Biochemist: How does an antibody grip a surface where acidic side chains, which are costly to strip of water, lie among exposed hydrophobic ones? That is the problem at this site on TsaE, a tRNA threonylcarbamoyladenosine biosynthesis protein from Eubacteriales.

The target sequence is: MKREIVSHCAADTEKAAFEFGKTLKAGDAVLYEGDLGAGKTTFTKGLARALGVDDVVTSPTFALVNEYSGKIPLFHFDLYRIETFDDLYAIGFFDYLERGGIIAAEWSENIPALFEELNDGNRAVYSVRIEKTGDNDRKILISSEEYL

The starting antibody Fv is: VH: DVQLQESGPSLVKPSQTLSLTCSVTGDTSFLIYWSWIRKFPGNRLEYMGYVYNSGKTYYNPSLKSRISITRDTSKNQYYLDLNSVTTEDTATYYCANGVLRYWGQGTLVTVSA VL: DIVLTQSPATLSVTPGNSVSLSCRASQSIYDLLHWYQQKSHESPRLLIKAATRLLSGIPSRFSGSGSGTDFTLSINSVETEDFGMYFCQQSANLPYTFGGGTKLEIK

Structural biologist: Every structure and binding outcome here is a computed prediction, and none comes from an assay. H: and L: mark the antibody's heavy and light chains, each numbered sequentially, and residues without a prefix belong to the target.

Biochemist: Take H:I32R, in CDR-H1, where the isoleucine rests against Phe115. What happens?

Structural biologist: The mutant is a better predicted binder and becomes the parent sequence. Arginine keeps the Phe115 contact, adding a salt bridge to Glu33 and a hydrogen bond to Ser127. Its hydrocarbon stem and polar tip probably suit this mixed patch.

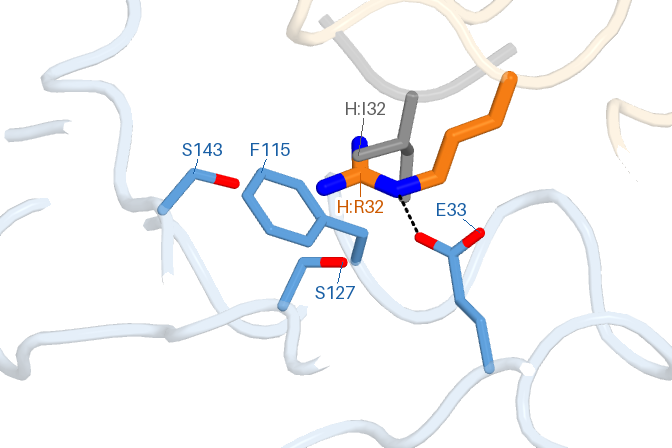
H:I32R is shown near Glu33, Phe115 and Ser127, with the old side chain gray, the new one orange and target residues blue. Only one of the repeated predictions is pictured each time, with dashes for its possible hydrogen bonds; the text counts only contacts that most of the models share.

Biochemist: What if H:R32T replaces that arginine, with its links to Glu33, Phe115 and Ser127?

Structural biologist: It ranks lower, so arginine stays. Threonine merely lies against Glu33. Losing the polar bonds seems to outweigh gains elsewhere, a backbone hydrogen bond from H:Ser29 to Ser143 and a salt bridge from H:Arg101 to Glu145.

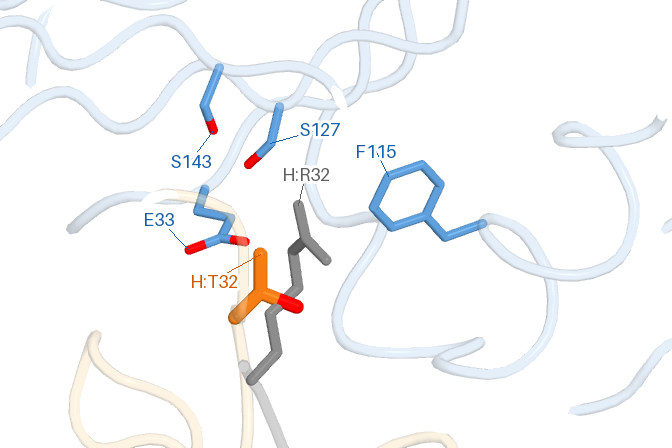
H:R32T is shown with Glu33, Phe115 and Ser127.

Biochemist: In CDR-H3, H:Arg101 only grazes Leu148. How does H:R101V fare?

Structural biologist: It ranks about level and is not kept. Valine grazes Leu148 too, while L:Arg53 picks up contact with Tyr147. Neither side chain appears to contribute much at position 101.

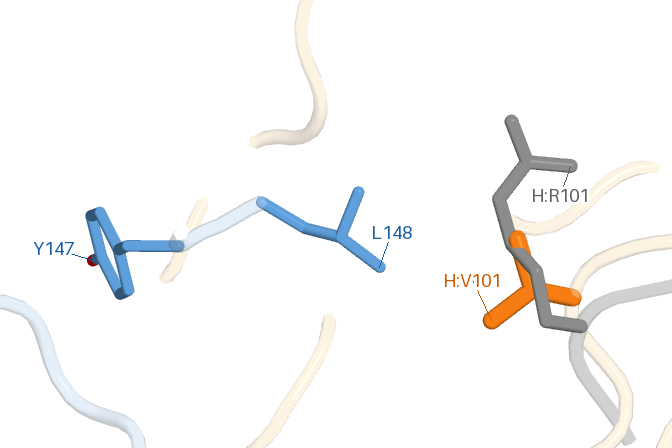
H:R101V appears beside Tyr147 and Leu148.

Biochemist: And L:L32V, in CDR-L1? The leucine sits against Phe85 and Glu117.

Structural biologist: That comes out ahead in the prediction and joins the parent sequence. Valine keeps Phe85 and leaves Glu117, while L:Ala92 now meets Phe85 and H:Arg101 settles against Leu148. A shorter side chain may let the light chain sit closer around Phe85.

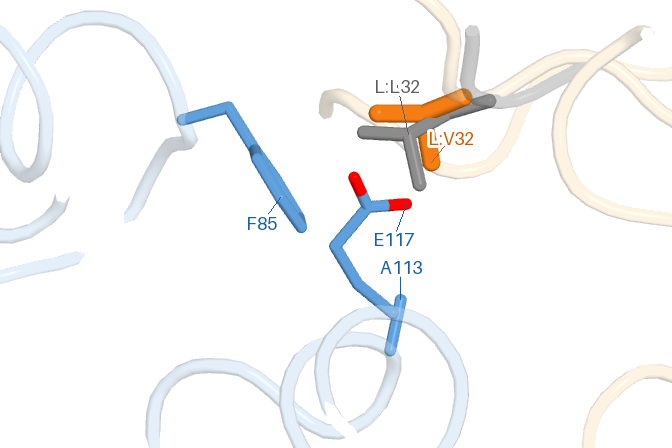
L:L32V is drawn with Phe85, Ala113 and Glu117.

Biochemist: H:Tyr33, in CDR-H1, leans on Pro112. What does removing its hydroxyl with H:Y33F do?

Structural biologist: The prediction hardly moves, and tyrosine stays. Phenylalanine meets Pro112 as well, suggesting that the ring is sufficient for this contact.

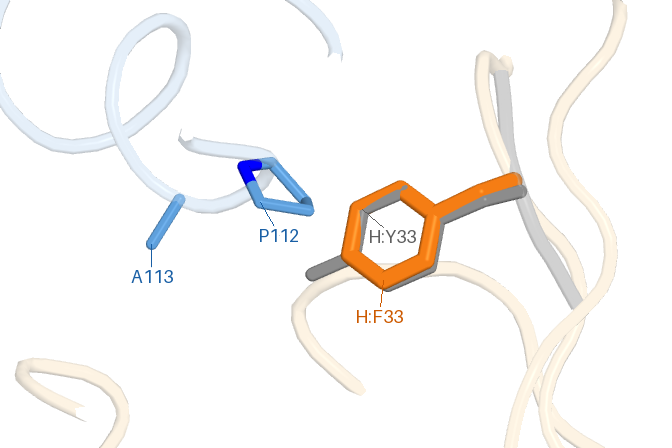
H:Y33F is shown near Pro112 and Ala113.

Biochemist: What about H:V99S, where the CDR-H3 valine contacts Glu116?

Structural biologist: The substitution is computed to be favorable and is carried forward. Serine still contacts Glu116, and H:Arg32 gains a hydrogen bond to the Pro112 backbone. Removing a branched hydrophobic group from beside a carboxylate may ease the fit.

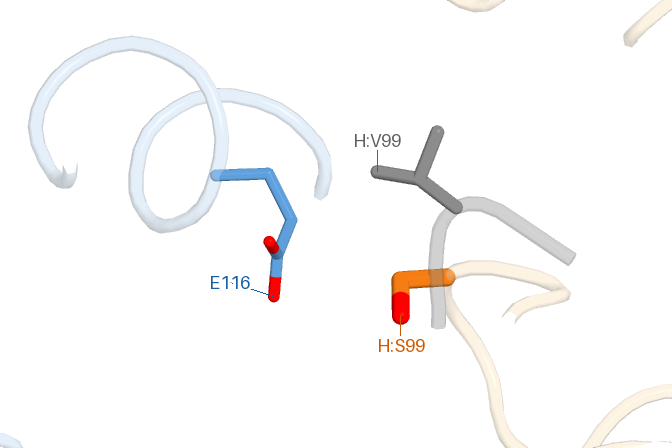
H:V99S appears next to Glu116.

Biochemist: Suppose that serine, lying against Glu116, is changed by H:S99E.

Structural biologist: The mutant ranks about the same, so serine remains. Glutamate lies against Glu116, bringing like charges together. One would expect a penalty, and the contacts don't explain its absence.

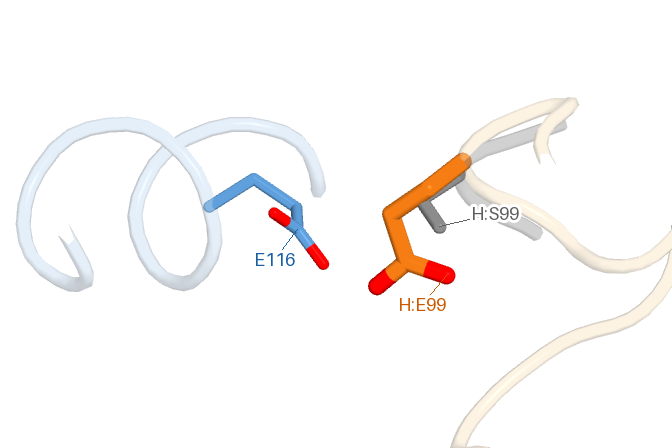
H:S99E is drawn with Glu116.

Biochemist: H:Arg32 now pairs with Glu33, bonds to the Pro112 backbone and touches Phe115. How does H:R32N compare?

Structural biologist: It is roughly even by the score, and arginine is retained. Asparagine has just a hydrogen bond to Glu33. Isoleucine and threonine make no such bond, so a polar link to Glu33 may matter more than positive charge, although those residues are compared in an earlier background.

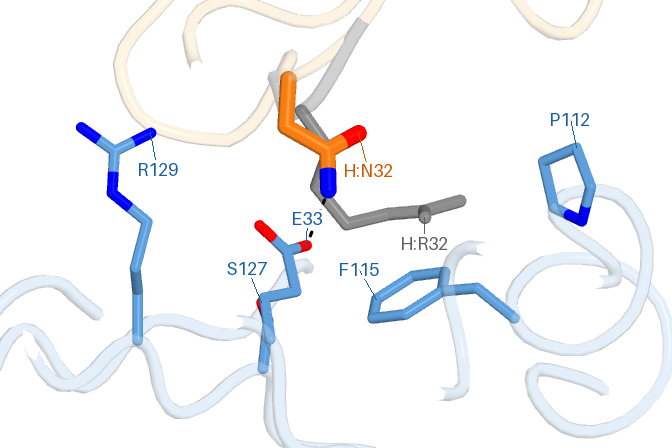
H:R32N is shown among Glu33, Pro112 and Phe115.

Biochemist: In CDR-L3, L:Tyr96 brushes Pro112 and Ala113. What comes of L:Y96R?

Structural biologist: It is a poorer predicted binder and is set aside. Arginine only skims those residues and Glu116. H:Tyr33 gains a hydrogen bond to Glu116, but H:Arg32 loses its bond to the Pro112 backbone. The cost may lie in bringing a charge into the interface without a salt bridge.

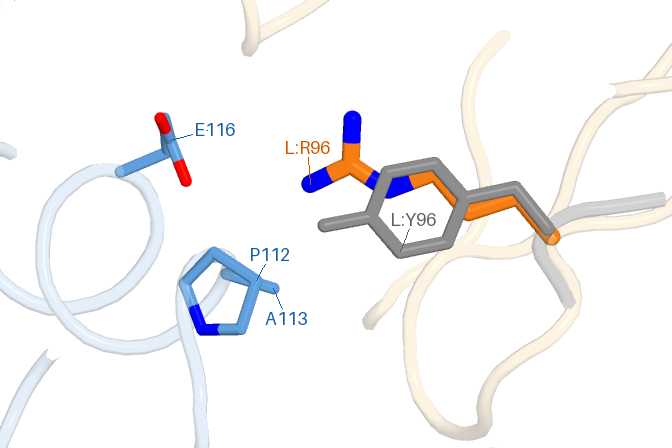
L:Y96R appears with Pro112, Ala113 and Glu116.

Biochemist: L:Ser56, in CDR-L2, shares a backbone-to-backbone hydrogen bond with Leu148. And with L:S56N?

Structural biologist: The ranking is essentially unchanged, and serine stays. Asparagine loses that bond and lightly touches Tyr147, so this attachment to the end of the target chain probably counts for little.

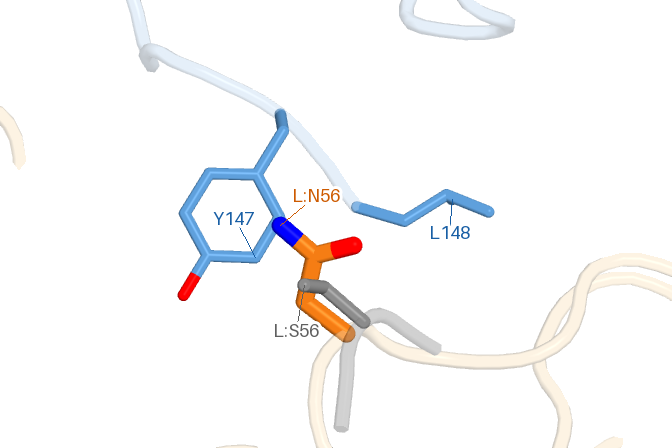
L:S56N is drawn beside Tyr147 and Leu148.

Biochemist: L:Tyr30, in CDR-L1, lies against Phe85, Asp86 and Tyr89 and hydrogen-bonds to Asp86. What does L:Y30V do?

Structural biologist: It comes out far behind in the prediction, so tyrosine is kept. Valine has only a faint contact with Asp86. It presumably lacks the reach to cover the aromatic patch, and its side chain cannot hydrogen-bond.

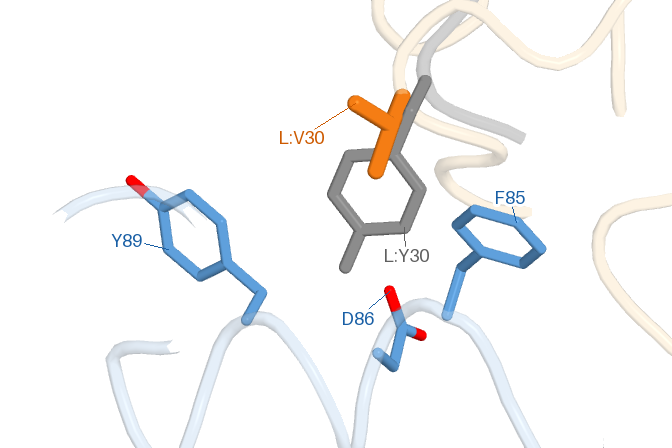
L:Y30V is shown with Phe85, Asp86 and Tyr89.

Biochemist: How about L:S91F? That CDR-L3 serine just reaches Phe85 and Ala113.

Structural biologist: The mutant is far inferior by the score and is dropped. Phenylalanine presses on Ala113, and the bond from H:Arg32 to the Pro112 backbone disappears. The ring may be too bulky here, shifting the antibody on the target.

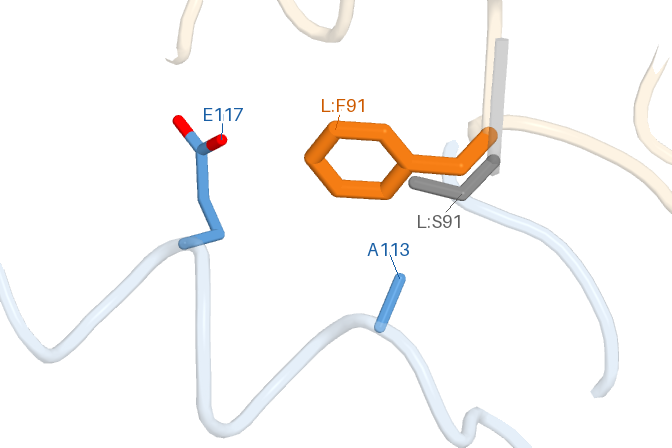
L:S91F appears near Ala113 and Glu117.

Biochemist: Back at H:Ser99, against Glu116, what if H:S99G removes the side chain?

Structural biologist: It comes out about even, leaving the parent sequence as it is. Glycine scarcely meets Glu116, while the framework residue L:Lys49 gains packing there. With serine, glutamate and glycine all comparable, the earlier gain probably comes from losing valine.

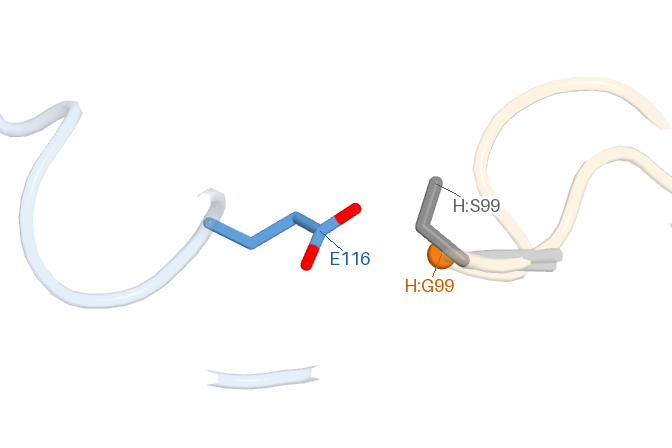
H:S99G is shown beside Glu116.

Biochemist: In CDR-H2, H:Lys56 contacts Glu109 and hydrogen-bonds to Asn110. What is the result of H:K56R?

Structural biologist: It is computed to be about neutral and is not adopted. Arginine preserves both interactions and adds packing against Asn110. Either long, basic side chain seems to serve.

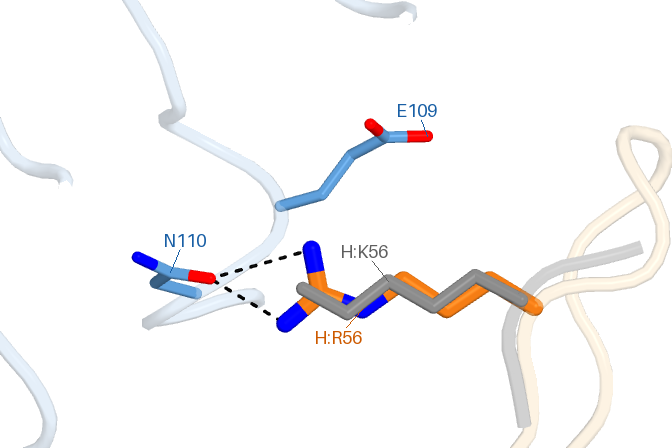
H:K56R is drawn with Glu109 and Asn110.

Biochemist: L:Val32 rests on Phe85. Where does L:V32Y rank?

Structural biologist: Far lower, so valine stays. The prediction cannot place this antibody reliably on the target, leaving no contacts to interpret. Crowding is a plausible guess, consistent with valine also outranking leucine.

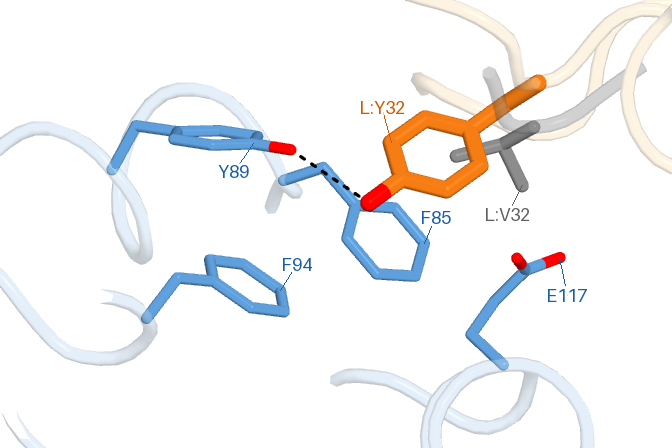
L:V32Y appears with Phe85, Tyr89 and Glu117.

Biochemist: And H:Y52R, in CDR-H2, where the tyrosine lies across Glu109 and Pro112?

Structural biologist: That is a much poorer predicted binder and is not kept. Arginine contacts Glu109 and hydrogen-bonds to its backbone, but gives up Pro112, and H:Arg32 also loses its bond to that proline. A new polar bond apparently cannot replace a ring laid against proline.

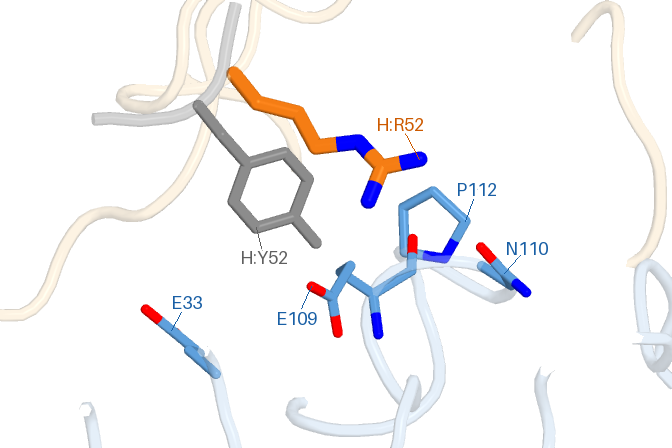
H:Y52R is shown near Glu109, Asn110 and Pro112.

Biochemist: Which design is best overall?

Structural biologist: The one carrying H:I32R/H:V99S/L:L32V. It ranks far higher than the start, and its interface is predicted with confidence.

Its sequence is: VH: DVQLQESGPSLVKPSQTLSLTCSVTGDTSFLRYWSWIRKFPGNRLEYMGYVYNSGKTYYNPSLKSRISITRDTSKNQYYLDLNSVTTEDTATYYCANGSLRYWGQGTLVTVSA VL: DIVLTQSPATLSVTPGNSVSLSCRASQSIYDVLHWYQQKSHESPRLLIKAATRLLSGIPSRFSGSGSGTDFTLSINSVETEDFGMYFCQQSANLPYTFGGGTKLEIK

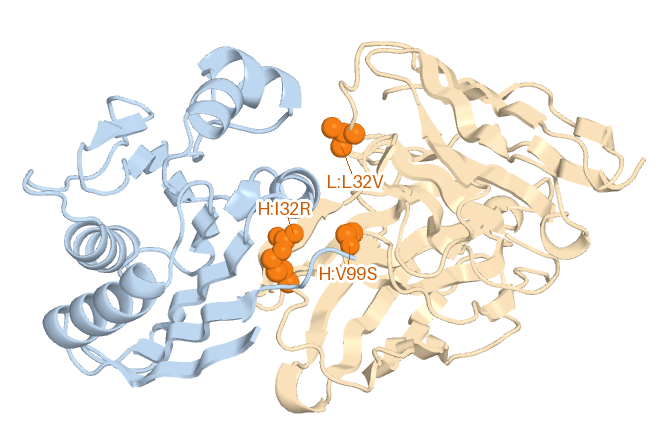
The whole complex shows the target in pale blue and the antibody in pale orange, with the H:I32R/H:V99S/L:L32V side chains as orange spheres.

Biochemist: So what does this target want from a binder?

Structural biologist: The predictions favor aromatic rings on its hydrophobic patches: L:Tyr30 against Phe85 and Tyr89, with a hydrogen bond to Asp86, and H:Tyr52 against Pro112, joined by tyrosine or phenylalanine at H:33. They also favor a side chain at H:32 that bonds to Glu33, as arginine and asparagine do, and compact residues near Phe85, namely L:Val32 and L:Ser91. Beside Glu116, H:99 does better with serine than valine, and accepts glycine or glutamate about equally.

They disfavor large rings at L:32 and L:91, shrinking L:Tyr30 to valine, and swapping H:Tyr52 or L:Tyr96 for arginine. Acidic as the site is, an added positive charge helps in these predictions only at H:32, where it finds a carboxylate partner while keeping the existing hydrophobic contact.